An antibody Fv against VP5

A tryptophan sits on a helix of VP5, a protein from unclassified Microviridae, with a leucine as its neighbor. Strands supply the same site with methionines and isoleucines, and several charged residues lie nearby. All structures and outcomes here are computed, so each verdict reflects a predicted interface and not a measured affinity.

The target sequence: MTLEIYAIKDELAGTFGNLMIMNPKVVQRTFKWLTAETEKADCDDKRIYKMGIYDNETGQIQSQTPELVYNMEQEKKAMEEK

The starting Fv: VH: DVQLQESGPSLVKPSQTLSLTCSVTGDSINSKSWSWIRKFPGNRLEYMGYVNSDGSTYYNPSLKSRISITRDTSKNQYYLDLNSVTTEDTATYYCANGFGRYWGQGTLVTVSA VL: DIVLTQSPATLSVTPGNSVSLSCRASQSVDYGLHWYQQKSHESPRLLIKFVFFLDSGIPSRFSGSGSGTDFTLSINSVETEDFGMYFCQQRGKKPYTFGGGTKLEIK

Backbone model:
């Protein structure tokens, strides 16, 4: 099964946090729930990037240039405006 | 900044109603959900239920005939009522925000004759 | 109800060593698995939400992994302040349930 590798970047600090290996089929819903359950101050400057893929049958890891997949700050602001 | 504090009796007799208050400061209770959790002797935790921002409630089915969670938005408080208690309801009772980041200090309630 | 089974019940470790705590669910909870620490006479402290995500102010020596039914909390280089009880909680399916806990104690 091909999994995807993600990390949250603190854009103010310029650093990525821990790698998270996740099933891509459910990640967008999970990121939305995470953002809803996170206080606005902790969402500020936070964006989630795809860092690569991991095939758990072959053991192959393929890195990539970090690709933005979810903006916690922007999504939290949108949630609070509704 | 968000603080929660439980208050109520520490001793309740069997068959009575256990009534607790959670006082919330640093946030409005009508904008979020708020829960009650209890910890039994022996470190077993039970999620009892919550009240939503719109006033709707959820109760653990194991308690649904005995539990009521209400709120008073003017006092920024919410409440637990547990009817017909027995010694098995002896526990430390916690109030907490809905996603469990902020907890009260807990209050031990002993049910004893 | 979804039963969460934590193992081991007690884990003895010398400070500076690393540990892993297990939580297994009787049914899939996807990523709706959270970890709490509770020290004696204190309220539970949220450590990790949604399997991976450290709550604000939690040291980076804590990490989480897993999905579905099999979850792990790891602590790299255990410090003396880390001793206490650890509980997993699922919020993927009502009723929300807790694991029985793992006691982390000094060896």
């Amino acid at each position: 099964m091909t999994l995807e590798i993600y990390a949250i970047k603190d854009e103010l600090a310029g650093t990525f946090g821990n790698l998270m290996i996740m099933n891509p089929k459910v990640v967008q819903r999970t990121f939305k729930w995470l953002t809803a359950e996170t206080e606005k101050a902790d969402c500020d400057d936070k964006r989630i990037y795809k860092m690569g893929i991991y095939d758990n049958e072959t053991g192959q890891i393929q890195s990539q240039t970090p690709e933005l997949v979810y903006n916690m700050e922007q999504e939290k602001k949108a949630m609070e405006e509704k | 900044d968000v603080q929660l504090q439980e208050s109520g009796p520490s001793l309740v007799k069997p068959s009575q109603t256990l009534s607790l208050t959670c006082s919330v400061t640093g946030d409005s209770i009508n904008s979020k959900s708020w829960s009650w959790i209890r910890k039994f002797p022996g470190n077993r935790l039970e999620y009892m239920g919550y009240v939503n921002s719109d006033g709707s409630t959820y109760y653990n089915p194991s308690l649904k005939s005995r539990i009521s969670i209400t709120r008073d938005t003017s006092k920024n408080q919410y409440y637990l009522d547990l009817n017909s208690v027995t010694t098995e309801d002896t526990a430390t009772y916690y109030c907490a925000n809905g996603f469990g980041r902020y907890w009260g200090q807990g209050t031990l309630v002993t049910v004893s004759a | 109800d979804i039963v969460l089974t934590q193992s081991p019940a007690t884990l003895s470790v010398t400070p500076g060593n690393s540990v892993s705590l297990s939580c297994r669910a009787s049914q899939s909870v996807d990523y709706g698995l959270h970890w709490y620490q509770q020290k004696s006479h204190e309220s539970p402290r949220l450590l990790i939400k949604f399997v991976f995500f450290l709550d604000s102010g939690i040291p980076s020596r804590f990490s989480g992994s897993g999905s579905g039914t099999d979850f792990t909390l790891s602590i790299n280089s255990v410090e003396t302040e880390d001793f206490g009880m650890y509980f997993c909680q699922q919020r993927g399916k009502k009723p929300y349930t807790f694991g029985g806990g793992t006691k982390l104690e000094i060896k």

Residues are numbered sequentially along each chain, not by an antibody scheme. At the start, light-chain F50 lies against the target's tryptophan, W33, and against L34 and E37. Light-chain Y31, F52 and F53 cover largely hydrophobic surface, light-chain K49 hydrogen-bonds to target T38, and light-chain D30 pairs with target R29. Heavy-chain CDR-H3 meets target E37, E39 and D42. Each mutant is made from the best design so far, called the parent.

Heavy-chain I29->V and F99->H come together. I29, in CDR-H1, has no lasting contact with VP5, while F99, in CDR-H3, rests on target E37. Carrying both swaps, the binder is predicted to attach about as firmly as the parent, and neither is kept. V29 also stays clear of the target and H99 still rests on E37, suggesting that another flat ring can serve there.

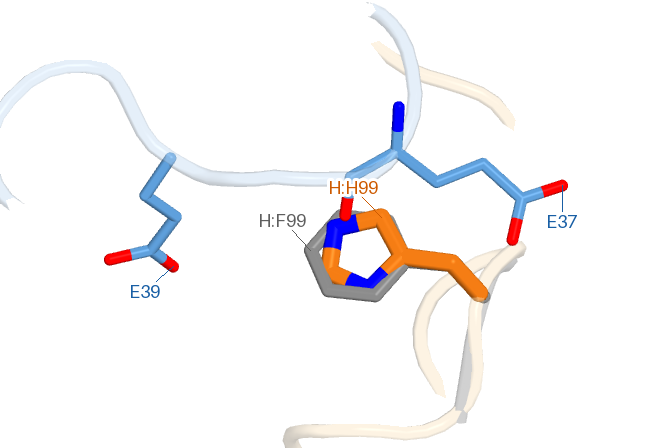
Heavy-chain F99->H is shown with the old side chain in gray, the new one in orange, and target E37 and E39 in blue. Only one of the repeated predictions is pictured each time, with dashes for its possible hydrogen bonds; a bond that most other predictions lack is treated as absent in the text.

Consider light-chain S56->T, in CDR-L2, where the serine grazes target D42. The swap leaves predicted binding essentially unchanged, and the parent stays. Threonine leans on D42 and hydrogen-bonds to it, but such a bond may do little more than replace one with water.

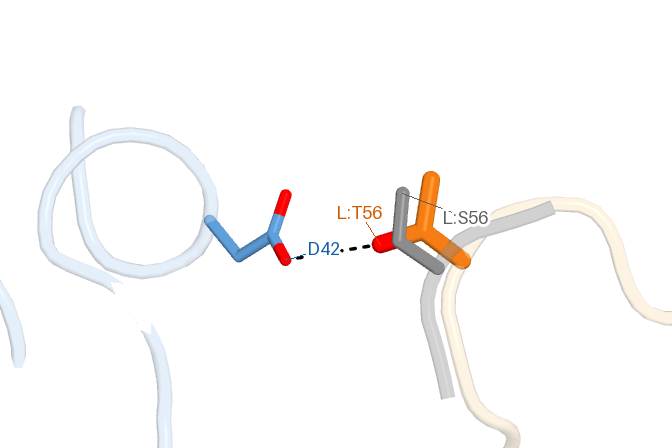
Light-chain S56->T is shown beside target D42.

Heavy-chain G100->L adds a side chain at a CDR-H3 position with no stable target contact. The predicted outcome for engagement of VP5 is an improvement, and this mutant becomes the parent. Leucine makes no stable contact either, and heavy-chain R101 loses its salt bridge to target D42, so the contacts do not explain the gain. Replacing glycine may restrict the loop to a more useful shape.

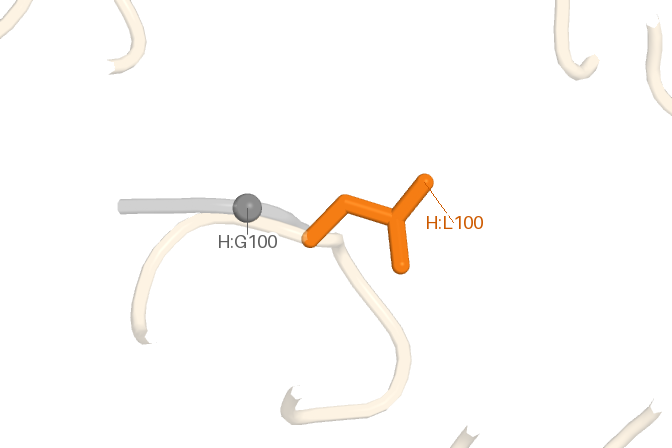
Heavy-chain G100->L is shown with no target residue near enough to draw.

Light-chain F53->E replaces a CDR-L2 ring that sits against target I8, M20 and L34. Modelled binding trails far behind the parent's, and the swap is dropped. The mutant cannot be placed reliably on VP5, so its contacts are unknown. The likely cost is that of stripping water from a carboxylate among hydrophobic side chains that offer it no partner.

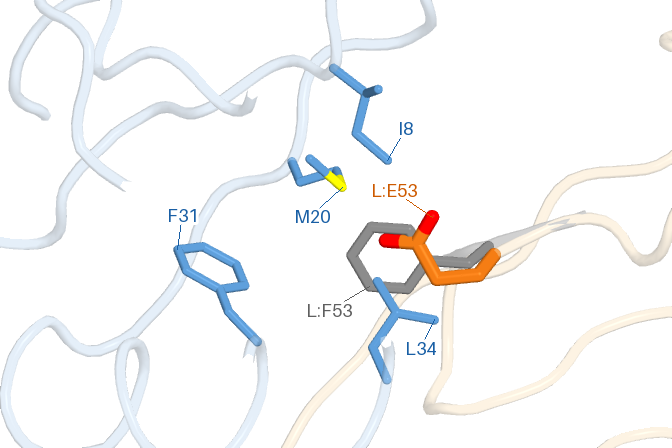
Light-chain F53->E is laid onto the parent's pose, among target I8, M20, F31 and L34.

Light-chain S56->D is combined with light-chain R91->F. The serine grazes target D42, and in this parent the CDR-L3 arginine forms a salt bridge with target E37. Against VP5, the mutant is predicted to perform far worse than the parent, which stays. No dependable pose emerges. Repulsion from D42 and loss of the salt bridge are both plausible causes, and the pair does not separate them.

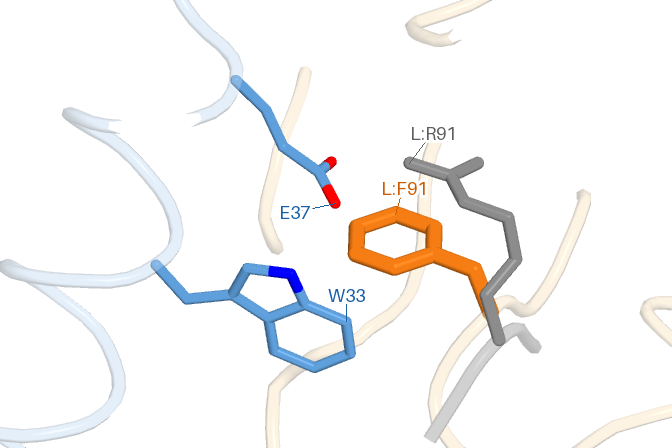
Light-chain R91->F is shown with target W33 and E37.

Light-chain F52->L alters the CDR-L2 residue that covers target M20 and M22. With this swap the binder is expected to attach less firmly, so the phenylalanine remains. Leucine still reaches both methionines, and light-chain F53 now touches M22 as well. An aromatic face probably suits these flexible, sulfur-bearing side chains better than a branched aliphatic group does.

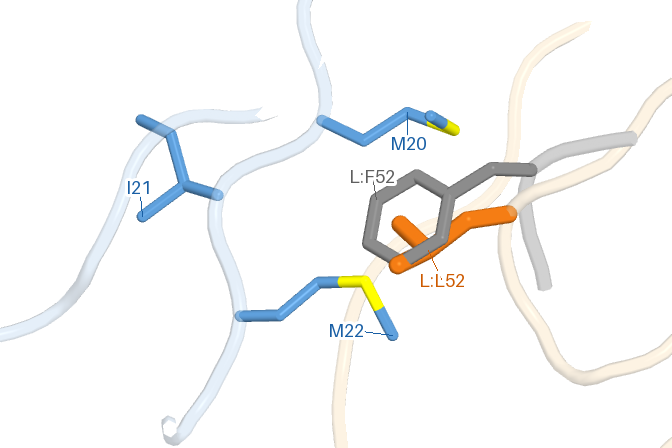
Light-chain F52->L is shown against target M20, I21 and M22.

Take light-chain F52->A together with F53->L. The first ring covers target M20 and M22, and the second meets I8, M20 and L34. The pair badly hurts predicted binding and is discarded. The model finds no convincing arrangement of the complex. Alanine probably leaves the methionines uncovered, although the leucine's share in the loss is unknown.

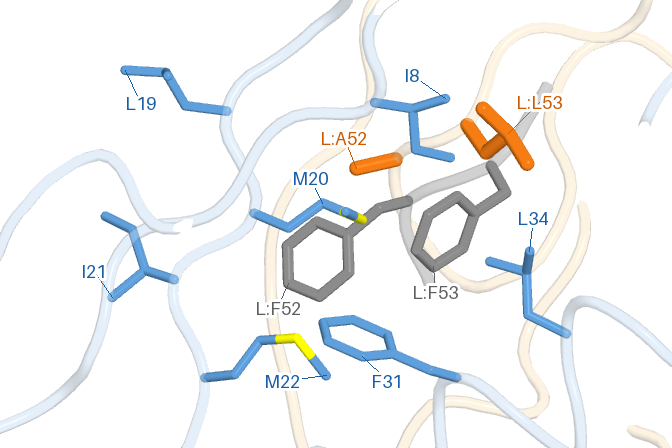
Light-chain F52->A and F53->L are shown with target residues including I8, M20, M22 and L34.

Light-chain F50->N and F52->N put small amides into CDR-L2. In the parent, F50 lies along target T30, W33, L34 and E37, and F52 on M20 and M22. The computed outcome is a large loss of engagement, and the parent stands. With no trustworthy pose, neither swap can be singled out, but short polar groups seem poor substitutes for broad nonpolar faces.

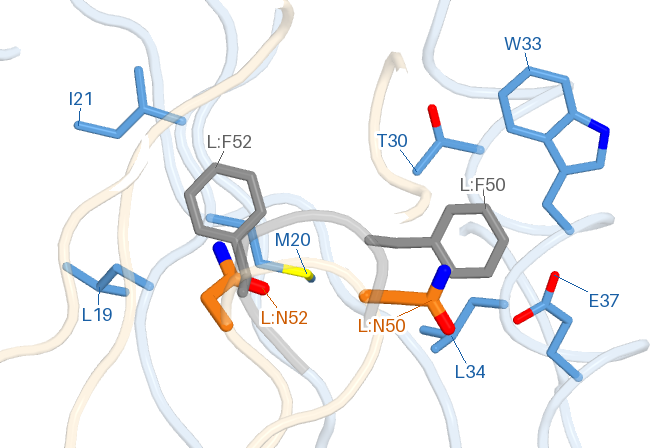
Light-chain F50->N and F52->N are shown with target residues including M20, T30, W33, L34 and E37.

Light-chain F53->V shortens the side chain that meets target I8, M20 and L34. Predicted binding surpasses the parent's, and the swap is carried forward. Valine keeps I8 and L34 and gives up M20. Elsewhere, heavy-chain R101 moves its salt bridge from target E39 to D42, and heavy-chain Y102 loses its hydrogen bond to E39. Light-chain Y31 trades packing against target N23 for T30, while light-chain D55 comes near the like-charged target D42. A smaller group that is still hydrophobic may let the whole Fv settle differently.

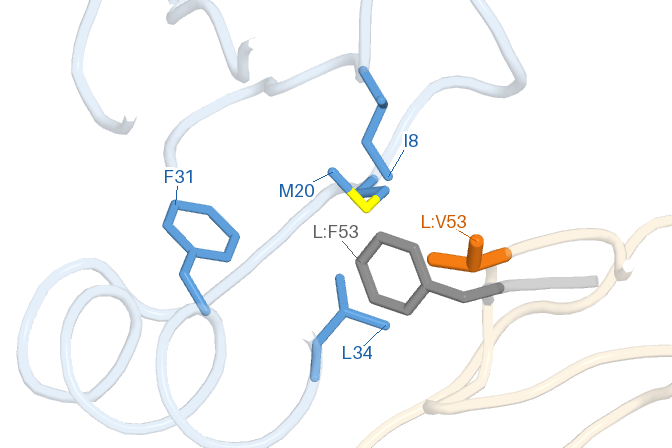
Light-chain F53->V is shown among target I8, M20, F31 and L34.

Light-chain S56->A removes the hydroxyl from a residue that just brushes target D42. In the prediction this mutant performs on par with the parent, and it is not adopted. Alanine brushes D42 in the same way, so the hydroxyl appears to contribute little.

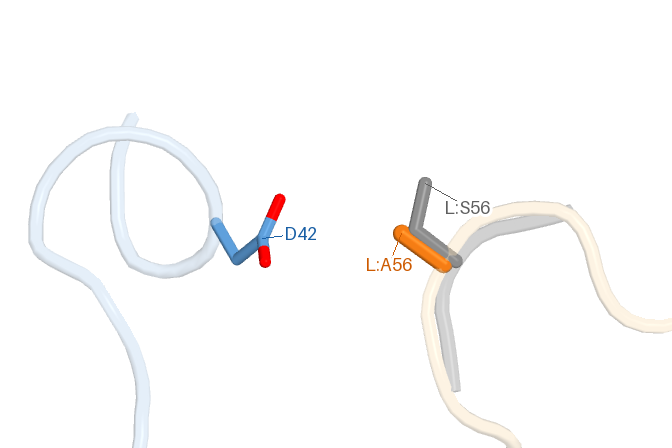
Light-chain S56->A is shown beside target D42.

Light-chain K49->Y changes a framework residue that lies against target L34 and hydrogen-bonds to T38. Carrying tyrosine, the binder is predicted to hold less firmly, and lysine is retained. The ring touches L34, but the bond to T38 is gone. Heavy-chain F99 and Y102 also come away from target A36 and E39, respectively, and light-chain V53 from target L34. Lysine probably fits because its slender stem can pack while its tip donates a hydrogen bond.

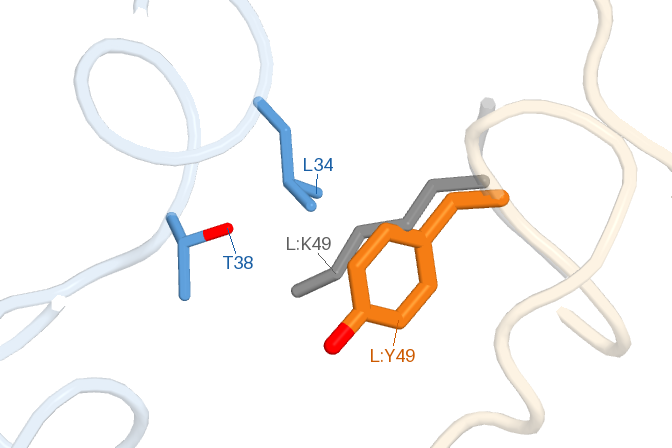
Light-chain K49->Y is shown with target L34 and T38.

Heavy-chain G98->I accompanies light-chain D30->E. The CDR-H3 glycine has no persistent target contact, and the CDR-L1 aspartate forms a salt bridge with target R29. The modelled outcome is improved engagement, and both swaps pass into the parent. I98 likewise stays off the target, and E30 keeps the bridge. Glutamate's longer reach could ease that pairing, or isoleucine could steady CDR-H3, but neither can be credited alone.

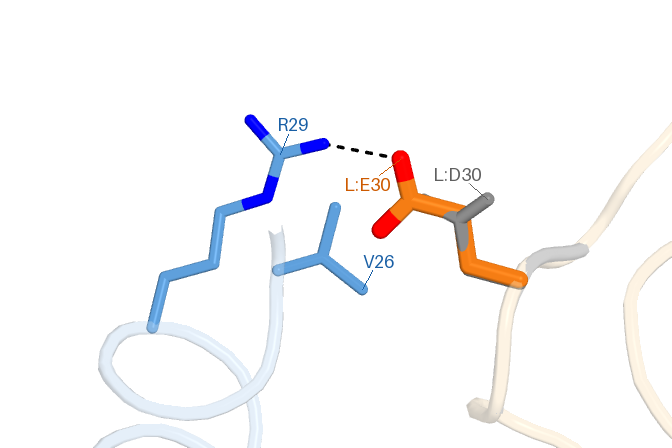
Light-chain D30->E is shown with target V26 and R29.

Light-chain S56->G deletes the side chain that skims target D42. Computed binding resembles that of the parent, which is kept. Glycine has no regular contact with VP5, further evidence that this light touch is dispensable.

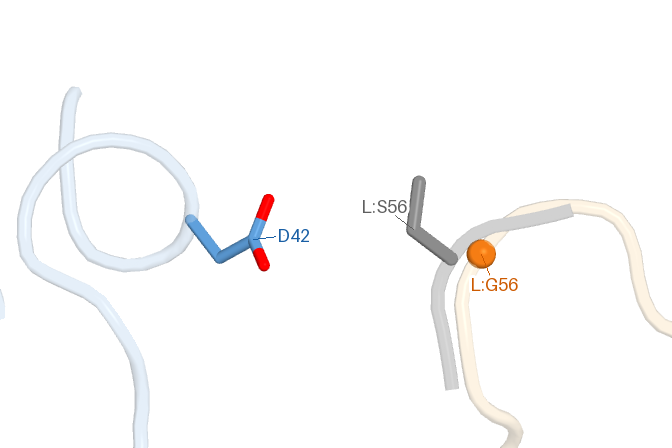
Light-chain S56->G is shown beside target D42.

Light-chain F50->W and L54->Q both fall in CDR-L2, where F50 lies on target W33, L34 and E37, and L54 scarcely reaches target N18. Against VP5, the mutant is expected to perform worse than the parent and is set aside. Yet tryptophan keeps the old partners, adds target T30 and hydrogen-bonds to E37, while glutamine still grazes N18. These contacts do not account for the loss, which could come from either swap.

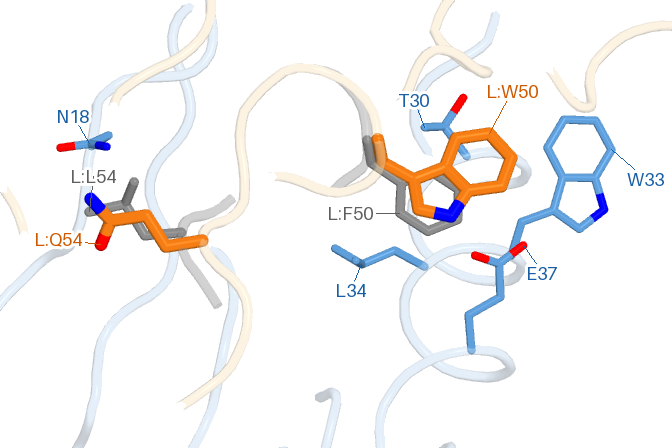
Light-chain F50->W and L54->Q are shown with target N18, T30, W33, L34 and E37.

Light-chain G92->D places an acid in CDR-L3, where glycine lightly touches target W33. With it, the binder is predicted to attach far less firmly, so glycine stays. Aspartate also makes only slight contact with W33, and light-chain K49 loses its hydrogen bond to target T38. The charge may be poorly accommodated beside the indole, or the loop may need glycine's backbone freedom.

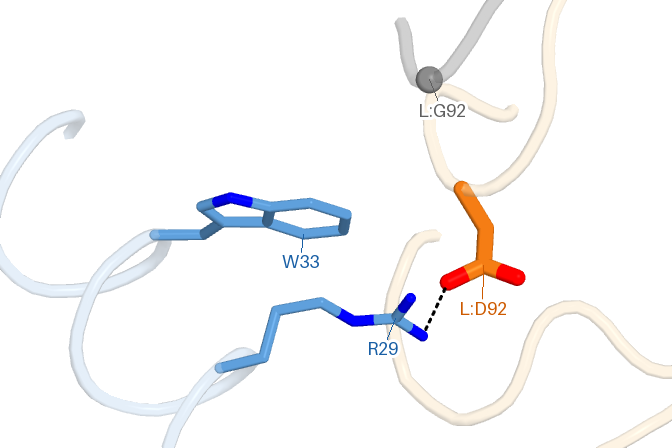
Light-chain G92->D is shown with target R29 and W33.

Now consider light-chain V53->F, which restores the original ring where valine meets target I8 and L34. It hurts predicted binding, and valine remains. Phenylalanine regains target M20, but light-chain Y31 loses target T30. This mirrors the forward swap and supports the inference that bulk here affects how CDR-L1 sits.

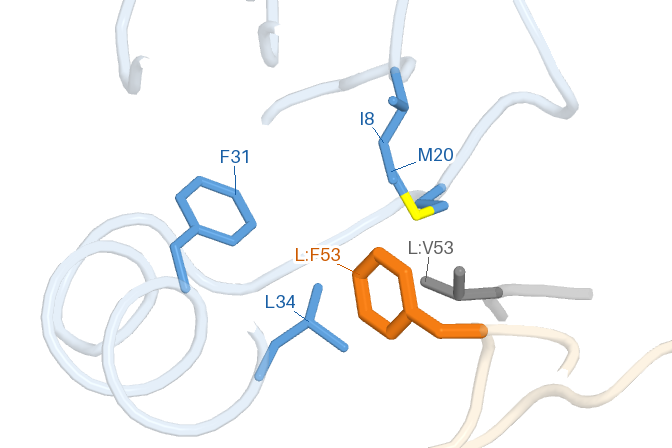
Light-chain V53->F is shown among target I8, M20, F31 and L34.

Light-chain F50->R puts a cation in place of the ring lying on target W33, L34 and E37. The predicted outcome is a large loss, and the swap is rejected. Arginine packs only against W33 and forms no salt bridge with E37, while light-chain Y31 loses target T30. A flexible, charged chain apparently cannot cover this helix as the ring does, even with an acid nearby.

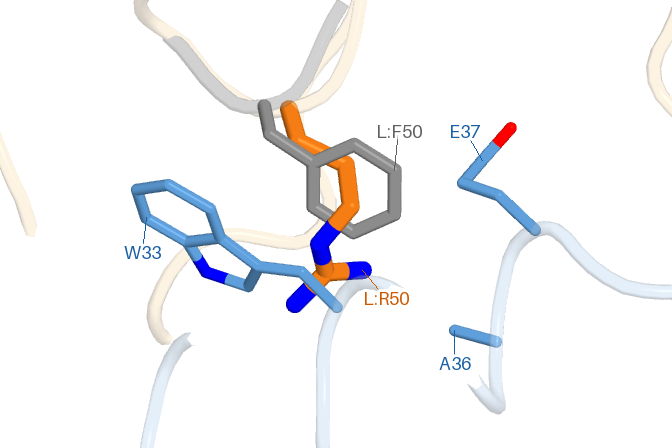
Light-chain F50->R is shown with the parent laid onto the mutant's pose, near target W33, A36 and E37.

The best design overall carries heavy-chain G98->I and G100->L with light-chain D30->E and F53->V. It is predicted to bind far better than the starting Fv, and its interface is modelled with confidence.

The final Fv: VH: DVQLQESGPSLVKPSQTLSLTCSVTGDSINSKSWSWIRKFPGNRLEYMGYVNSDGSTYYNPSLKSRISITRDTSKNQYYLDLNSVTTEDTATYYCANIFLRYWGQGTLVTVSA VL: DIVLTQSPATLSVTPGNSVSLSCRASQSVEYGLHWYQQKSHESPRLLIKFVFVLDSGIPSRFSGSGSGTDFTLSINSVETEDFGMYFCQQRGKKPYTFGGGTKLEIK

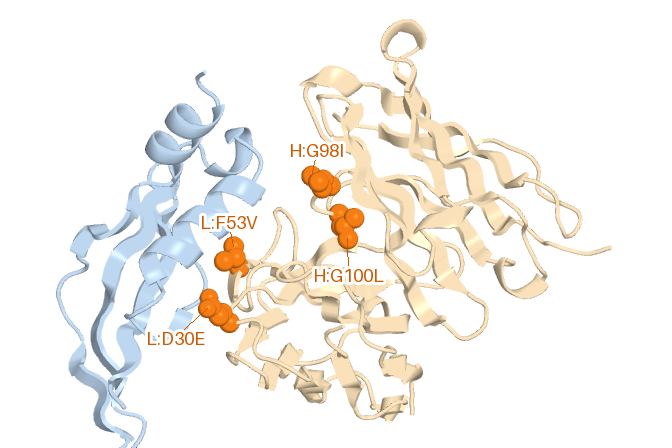
The whole final complex is shown with VP5 in pale blue, the Fv in pale orange, and the side chains that differ from the start as orange spheres.

The predictions favor a hydrophobic center built on light-chain CDR-L2, with phenylalanine at 50 against target W33 and L34, phenylalanine at 52 over target M20 and M22, and the smaller valine at 53 against target I8 and L34. Beside it, light-chain Y31 covers target M22, V26 and T30, and light-chain K49 bonds to target T38. Opposite charges pair around this center: light-chain E30 with target R29, light-chain R91 with target E37, and heavy-chain R101 with target D42. Leucine is favored at heavy-chain 100 despite having no steady target contact, whereas heavy-chain I98 and light-chain E30 are supported only as a pair. Light-chain 56 accepts small neutral residues without benefit.

The predictions disfavor arginine at light-chain 50, an acid at light-chain 53 or 92, tyrosine at light-chain 49, and loss of the ring at light-chain 52. They also warn against removing light-chain R91 while adding an acid at light-chain 56. On this surface, matching the size and polarity of each side chain to its patch appears to matter more than adding contacts.